Nanobody mutants against bacterial holo-[acyl-carrier-protein] synthase

The target is bacterial holo-[acyl-carrier-protein] synthase: MAMKFIGIGNDIVEIERISKAIGKNGFKERVFTSKEIAQIQEKGDKAESYAGRFSAKEAISKALGTGVRGFNLVDIEILNNSLGKPEVTLKGNLENKNDRFIVDISISHCKEYATAVAIIMEREVK

The starting nanobody, numbered sequentially along its chain, is: EVQLVESGGGLVQPGRSLTLSCAASGFISSALFIGWYRQAPGKQRELVAAIVREYTLYADSVKGRFTISRDNAKNSIYLQMNSLRPEDTALYYCALIMRSSSALRPQFKQYWGQGTQVTVSS

Predicted starting complex, target first:
């Protein structure tokens, strides 16, 4: 399959930093979609789940590079499917790229940190 | 923790072929990204070819001439370079991204080899 390379990004964050930030007025809703929040709450509302998605959104932002502007982290929606695999949907100011871009992410965490890597490719027409 | 060693570079005439090899000390079957980069003197390092999941990616300047491949059993990554041109002259690096084996501090790390020189000149 012929693909154009867009970029790679990674990020690492302290889970405690994200835990404190999501308790502050408005931060959670500015970063996470209502579907993401509902899914995380359904699975125990764990700080590492927020931190994992946060680091993945930062990694995706870095992978998009300087050529893509005018979006917010809430425009990147990451939902686990029924098998627990994270799937990325680009929304809002990124919506026109959702059908063109393949966004491949991997997320991991330990007790103190969450980390993610993102690799973005573009489908080439013909 | 993962070491990459490139080989197969050399001096060749335009129009000839070379195969670059990259031996990895870890299992490349778990790699999230496998790639070849090149850097000519005075220029920025550029991605030449990559494997990401089932996709292969090539720079426009090498499409149809270069082929990336992998052999998971030998933990080796290859770049077949056909129809070489003087502008392909560069130091060629293999790279891969893997999750660190550390259970206490998981990280996604990009590992690099030392490079192998390819010189295309008549």

All structures and binding outcomes here are computed predictions, not measurements.

Problem 1. Is the nanobody mutation R99K, in CDR3, expected to enhance or reduce affinity?

Solution. It is expected to enhance it. R99 hydrogen-bonds to target S108, whereas lysine keeps the positive charge but only grazes that serine. The contacts do not explain the gain. K99 is carried forward.

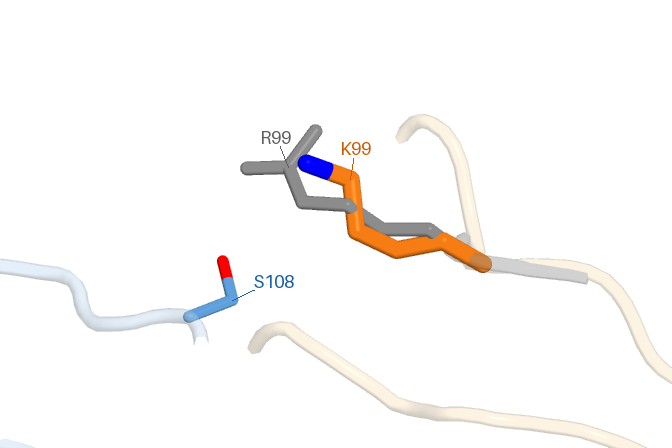
R99K beside target S108, with the old side chain gray, the new one orange and the target residue blue. Only one of the repeated predictions is pictured each time, with dashes for its possible hydrogen bonds; some don't hold up in repeat predictions, and the text doesn't count them.

Problem 2. How is a mutant with T56I in CDR2 and R105Y and F108P in CDR3 expected to bind relative to the best design so far?

Solution. Binding is likely much impaired, and the mutant cannot be placed reliably. T56 is peripheral, but R105 rests on target I12 and Y113, and F108 covers target S106, S108, T115, A116 and V117. Losing that broad aromatic contact is a plausible cause, though no mutation is isolated.

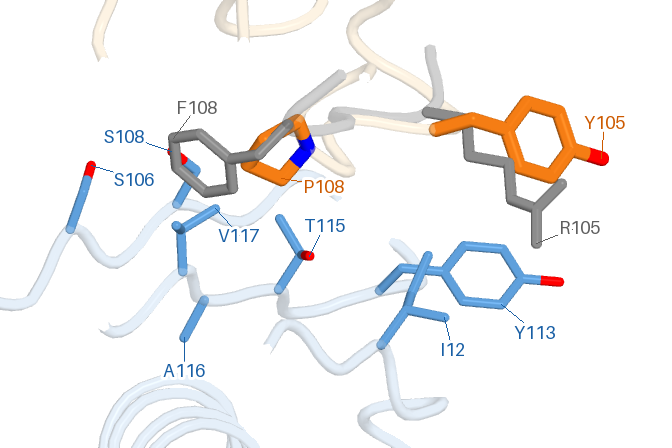
F108P and R105Y with target I12, S106, S108, Y113 and T115 to V117.

Problem 3. Where should R105F rank against the best design so far?

Solution. Below it in predicted binding. Phenylalanine lies against target I12 and Y113, as arginine does. With the partners unchanged, the cost may come from putting a wholly nonpolar side chain here.

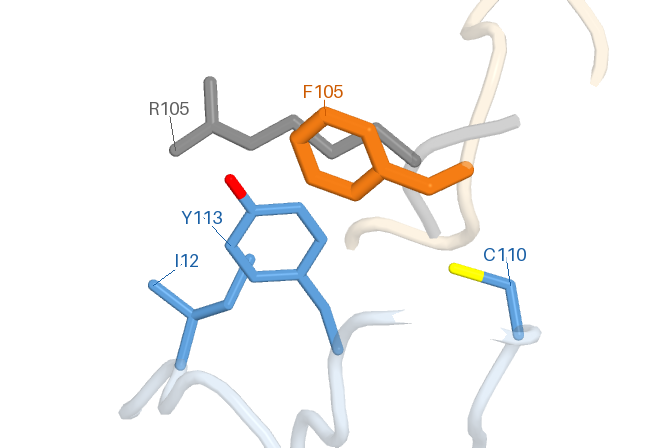
R105F with target I12, C110 and Y113.

Problem 4. Is binding gained or reduced with L57Y in CDR2?

Solution. A gain is predicted. Leucine contacts target M3, F5 and M121, while tyrosine lies against target K4 and F5. Its ring may suit the neighboring phenylalanine and the lysine's hydrocarbon stem. Y57 joins K99 in the best design so far.

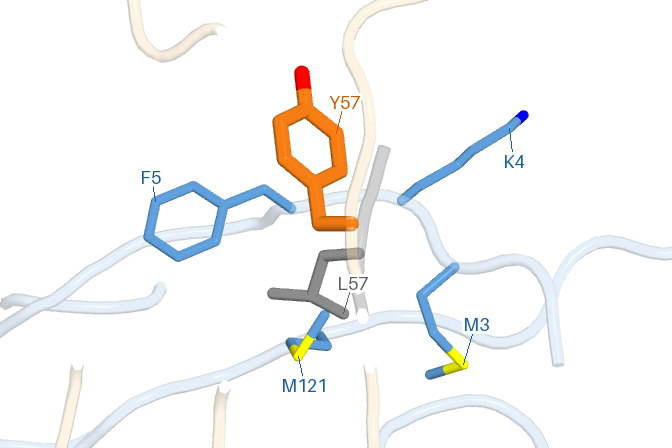
L57Y with target M3, K4, F5 and M121.

Problem 5. With Y57 in the nanobody, is R105F expected to enhance or reduce affinity?

Solution. It is expected to reduce it sharply. Both side chains again meet target I12 and Y113. A loss in both backgrounds suggests that a bare aromatic ring is a poor substitute for this arginine.

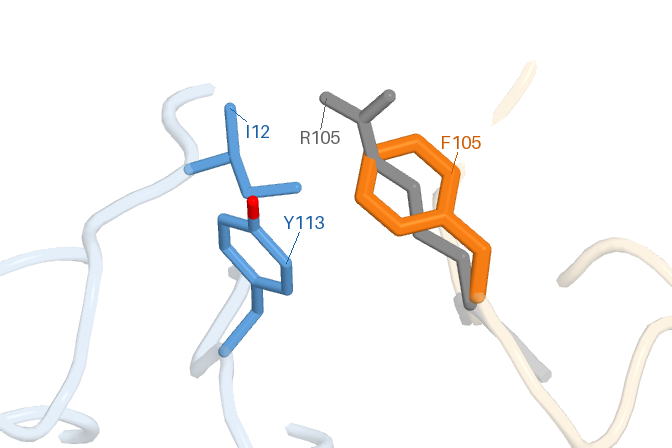
R105F with target I12 and Y113.

Problem 6. What is the expected outcome of combining V52I in CDR2 with L104G and R105N in CDR3?

Solution. Binding is likely far weaker than in the best design so far. Nanobody position 52 still meets target I119 and M121, and position 104 still skims target C110, but the shorter N105 keeps target Y113 and loses I12. Nanobody F33 also leaves target F5. These packing losses may outweigh new hydrogen bonds from nanobody R53 and K99 to target S106 and S108, respectively, but no single mutation can be blamed.

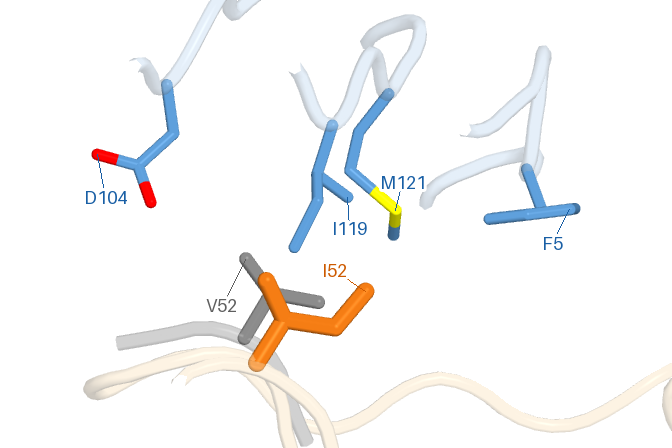
V52I with target F5, D104, I119 and M121.

Problem 7. How should the K99I mutant rank against the best design so far?

Solution. Far below it in predicted binding, with no dependable model of the complex. K99 hardly reaches target S108, so lost contact explains little. The position may favor a flexible, charged side chain such as lysine or arginine over a branched hydrophobic one.

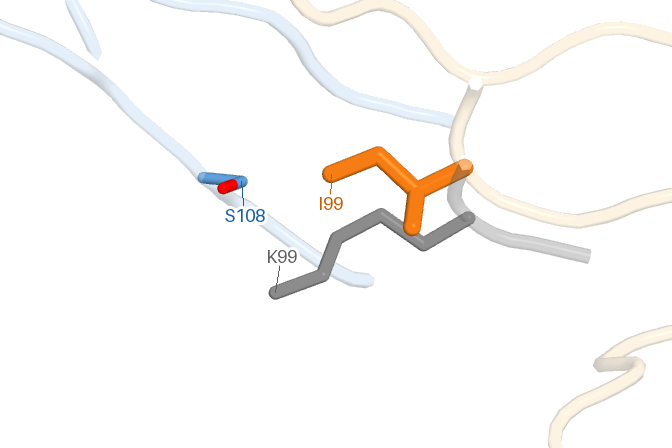
K99I beside target S108.

Problem 8. Does R53D, in CDR2, gain or lose binding?

Solution. A large loss is predicted, and the mutant's placement is uncertain. R53 lies against target D104 and forms a salt bridge with it, despite the like charge of target K85 nearby. Aspartate would replace that bridge with repulsion, which probably outweighs any attraction to the lysine.

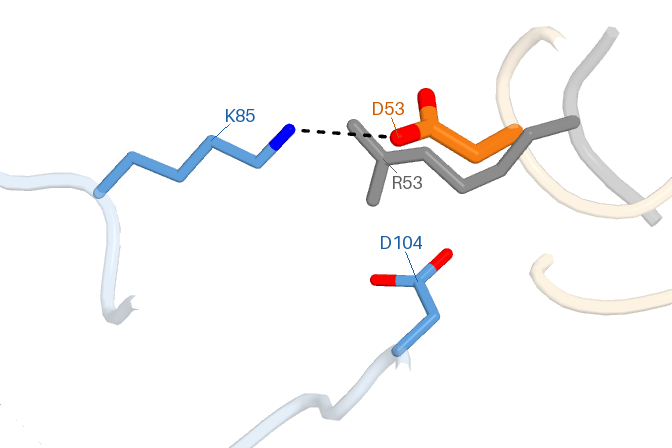
R53D with target K85 and D104.

Problem 9. Is P106D, in CDR3, expected to raise or lower affinity?

Solution. It is expected to lower it greatly. P106 nestles against target H109, C110 and T115, while the mutant finds no convincing fit. Proline probably supplies both a compact nonpolar surface and a restraint on the loop, and aspartate offers neither.

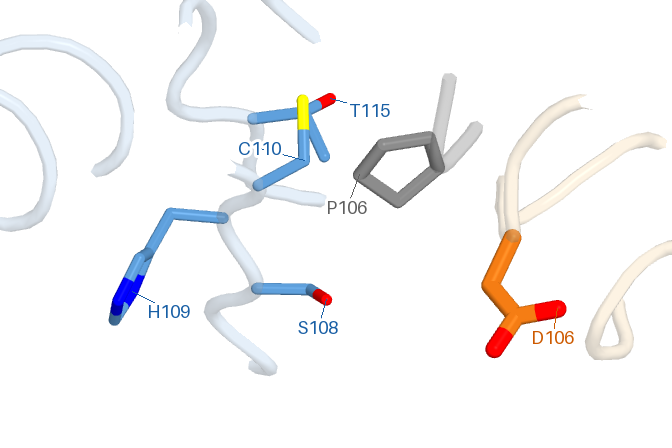
P106D laid onto the earlier design's pose, with target S108, H109, C110 and T115.

Problem 10. How are T56M, R105I and F108N together expected to compare with the best design so far?

Solution. Binding is likely severely impaired, and no reliable complex emerges. T56 only brushes the target, but R105 contacts target I12 and Y113, and F108 spans the target strands at S106 to S108 and T115 to V117. Small, polar asparagine is unlikely to cover that patch, although the other mutations may also contribute.

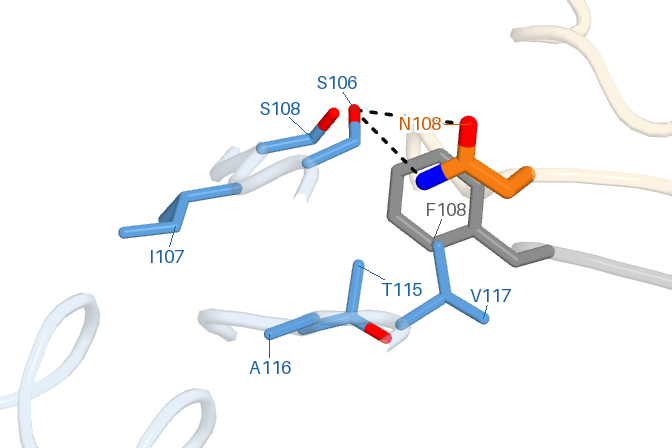
F108N with target S106 to S108 and T115 to V117.

Problem 11. Where does a mutant with L32E and F33T in CDR1, plus V52W, rank?

Solution. Far below the best design so far in modelled binding, with its position on the target unresolved. Beforehand, L32 meets target S106, F33 meets target F5, I8 and I119, and V52 meets target I119 and M121. Added charge, a lost ring or excess bulk could each spoil this largely hydrophobic fit.

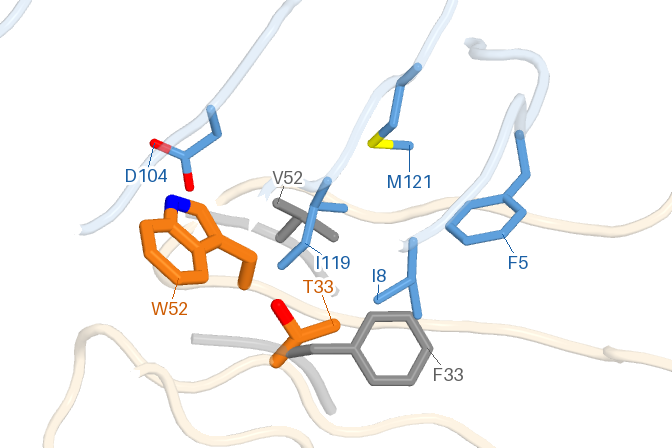
V52W and F33T laid onto the earlier design's pose, with target F5, I8, D104, I119 and M121.

Problem 12. Is binding gained or reduced with Y57W?

Solution. It is predicted to be greatly reduced. Y57 sits against target K4 and F5, while the tryptophan mutant has no trustworthy bound arrangement. Since both leucine and tyrosine are accommodated, the double ring may be too wide.

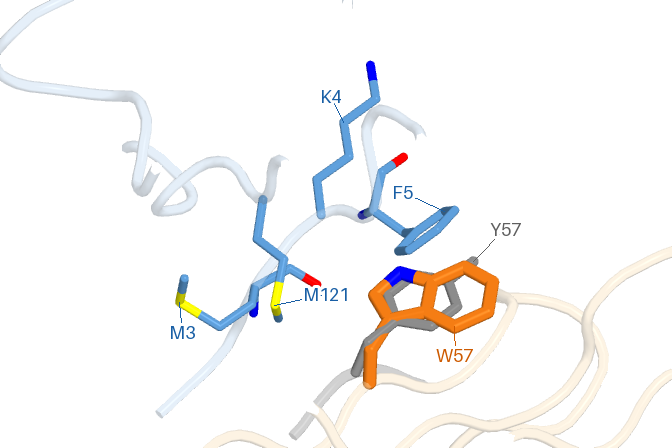
Y57W with target M3, K4, F5 and M121.

Problem 13. Is Y55I, in CDR2, expected to enhance or reduce affinity?

Solution. It is expected to reduce it substantially. Tyrosine reaches target M3, I102 and M121, of which isoleucine retains only M3. Nanobody Y57 picks up target M3 and M121, and nanobody P106 picks up target Y113, but these apparently cannot replace the ring's reach.

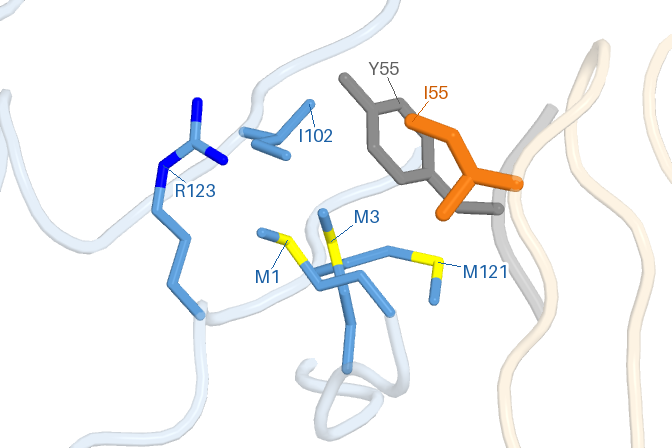
Y55I with target M1, M3, I102, M121 and R123.

Problem 14. What is the expected outcome of combining I97L, L104G and R105Y, all in CDR3?

Solution. Binding is likely improved over the best design so far. Nanobody residue 97 moves from target I8 to V117 and I119, G104 gives up a faint contact with target C110, and Y105 keeps target I12 and Y113. Nanobody F108 also gains a backbone hydrogen bond to target N10. Tyrosine's hydroxyl may supply polarity that phenylalanine lacks, and glycine may let the loop settle. Still, both L104G and R105Y also occur in poorer mutants, and no mutation earns the credit alone. All three are carried forward.

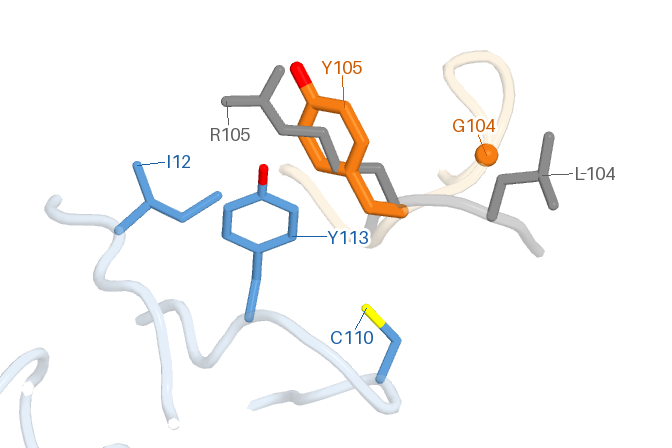
R105Y and L104G with target I12, C110 and Y113.

Problem 15. How should T56F rank against the best design so far?

Solution. About level with it in predicted binding. Threonine grazes target M1 and M3, and phenylalanine just as lightly meets target M3 and M121. Nanobody K63 loses its salt bridge to target E124, while nanobody D60 escapes that residue's like charge, so the effects may offset each other. T56 stays.

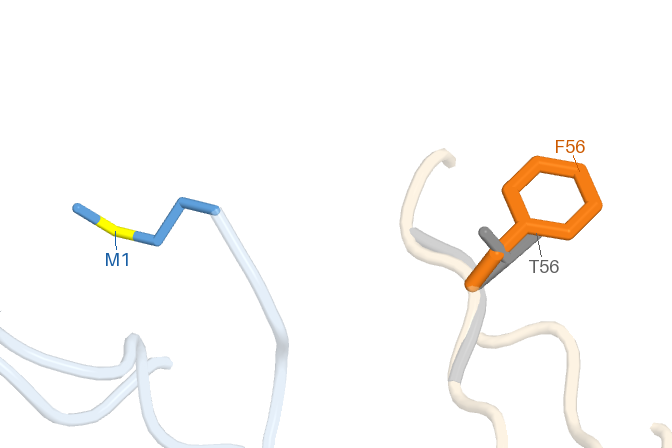
T56F beside target M1.

Problem 16. Is binding gained or reduced with L32F in CDR1 plus M98Q and Q107G in CDR3?

Solution. A steep reduction is predicted, and the complex cannot be modelled with confidence. L32 only skims target S106, V117 and I119, and nanobody M98 and Q107 make no consistent target contact. Lost contacts do not explain the result; crowding or altered loop shape might.

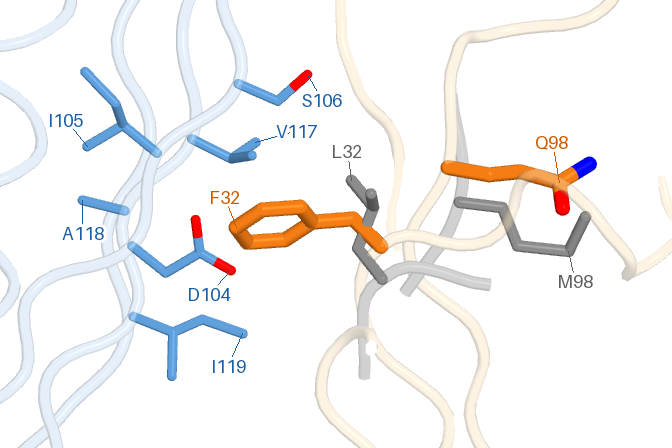
L32F and M98Q with target D104 to S106 and V117 to I119.

Problem 17. Are V52L, Y57A and F108W together expected to raise or lower affinity?

Solution. They are expected to lower it greatly. L52 keeps target I119 and M121, but A57 trades target K4 and F5 for M3. W108 retains target S106, A116 and V117 while losing I107, S108, T115 and the hydrogen bond to N10. Elsewhere in the nanobody, L97 exchanges target I119 for I8, P106 loses target T115, and K99 gains a hydrogen bond to target S108. Poorer packing at nanobody positions 57 and 108 is a likely cause, though their shares cannot be separated.

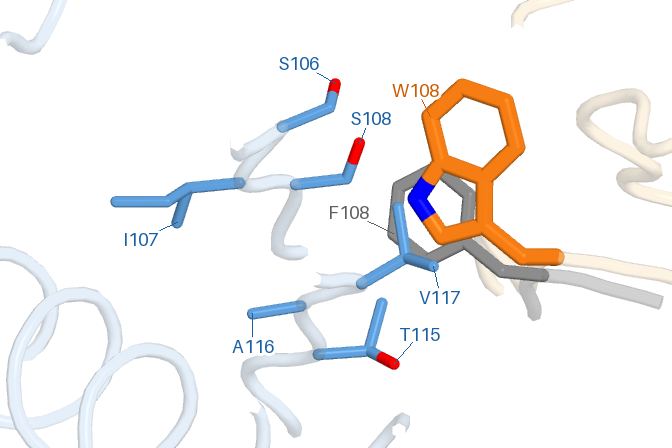
F108W with target S106 to S108 and T115 to V117.

Problem 18. How is the G104Y mutant expected to bind relative to the best design so far?

Solution. Binding is likely impaired. Glycine has no stable target contact, and tyrosine adds only a glancing one with target C110. Nanobody Y105 loses target Y113, and nanobody F108 loses its backbone hydrogen bond to target N10, although nanobody K99 gains a hydrogen bond to target S108. The added ring may shift the loop at its neighbors' expense. G104 stays.

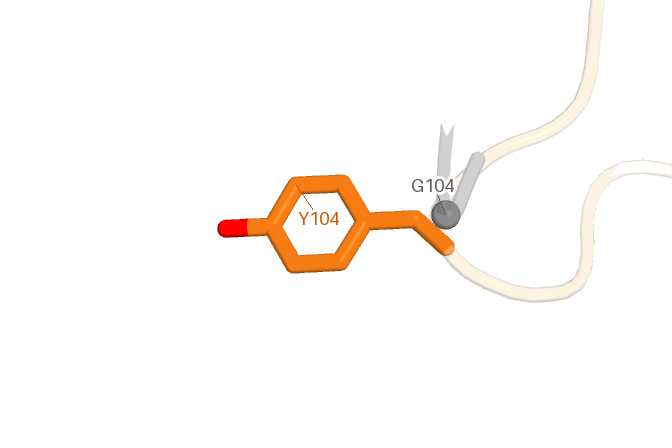
G104Y, with no target residue close enough to be drawn.

The best design overall carries L57Y, I97L, R99K, L104G and R105Y. It has a confidently modelled interface and is predicted to bind far better than the start. Its sequence is: EVQLVESGGGLVQPGRSLTLSCAASGFISSALFIGWYRQAPGKQRELVAAIVREYTYYADSVKGRFTISRDNAKNSIYLQMNSLRPEDTALYYCALLMKSSSAGYPQFKQYWGQGTQVTVSS

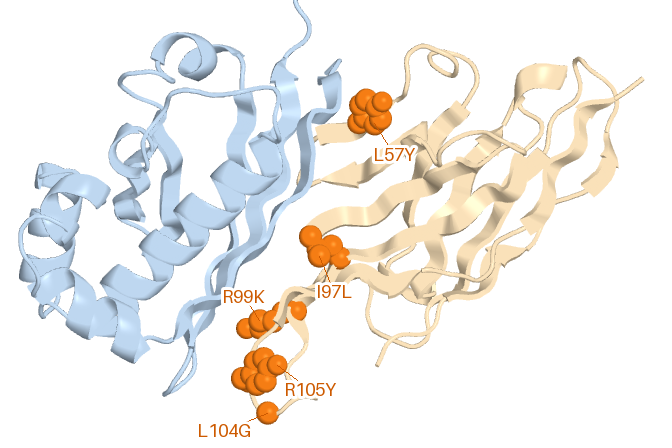
The whole final complex, with the target pale blue, the nanobody pale orange and side chains that differ from the start as orange spheres.

Against this target, the predictions favor hydrophobic and aromatic side chains sized to fit its strands. In the nanobody's CDR3, that means F108 across target S106 to S108 and T115 to V117, with a backbone hydrogen bond to target N10, and rigid P106 against target H109 and C110. Nanobody L97, G104 and Y105 are favored as a set, with leucine on target V117 and I119 and tyrosine on target I12 and Y113. Lysine is the best residue tried at nanobody position 99.

Elsewhere, the predictions favor nanobody Y55 reaching target M3, I102 and M121, nanobody Y57 on target K4 and F5, and a positive R53 opposite target D104. Nanobody F33, L47 and V52 complete the nonpolar cover of target F5, I8, I119 and M121. On the nanobody, they argue against aspartate at 53 or 106, isoleucine at 55 or 99, tryptophan at 57, tyrosine at 104 and phenylalanine at 105. They also discourage replacing F108, though that evidence comes only from combined mutations.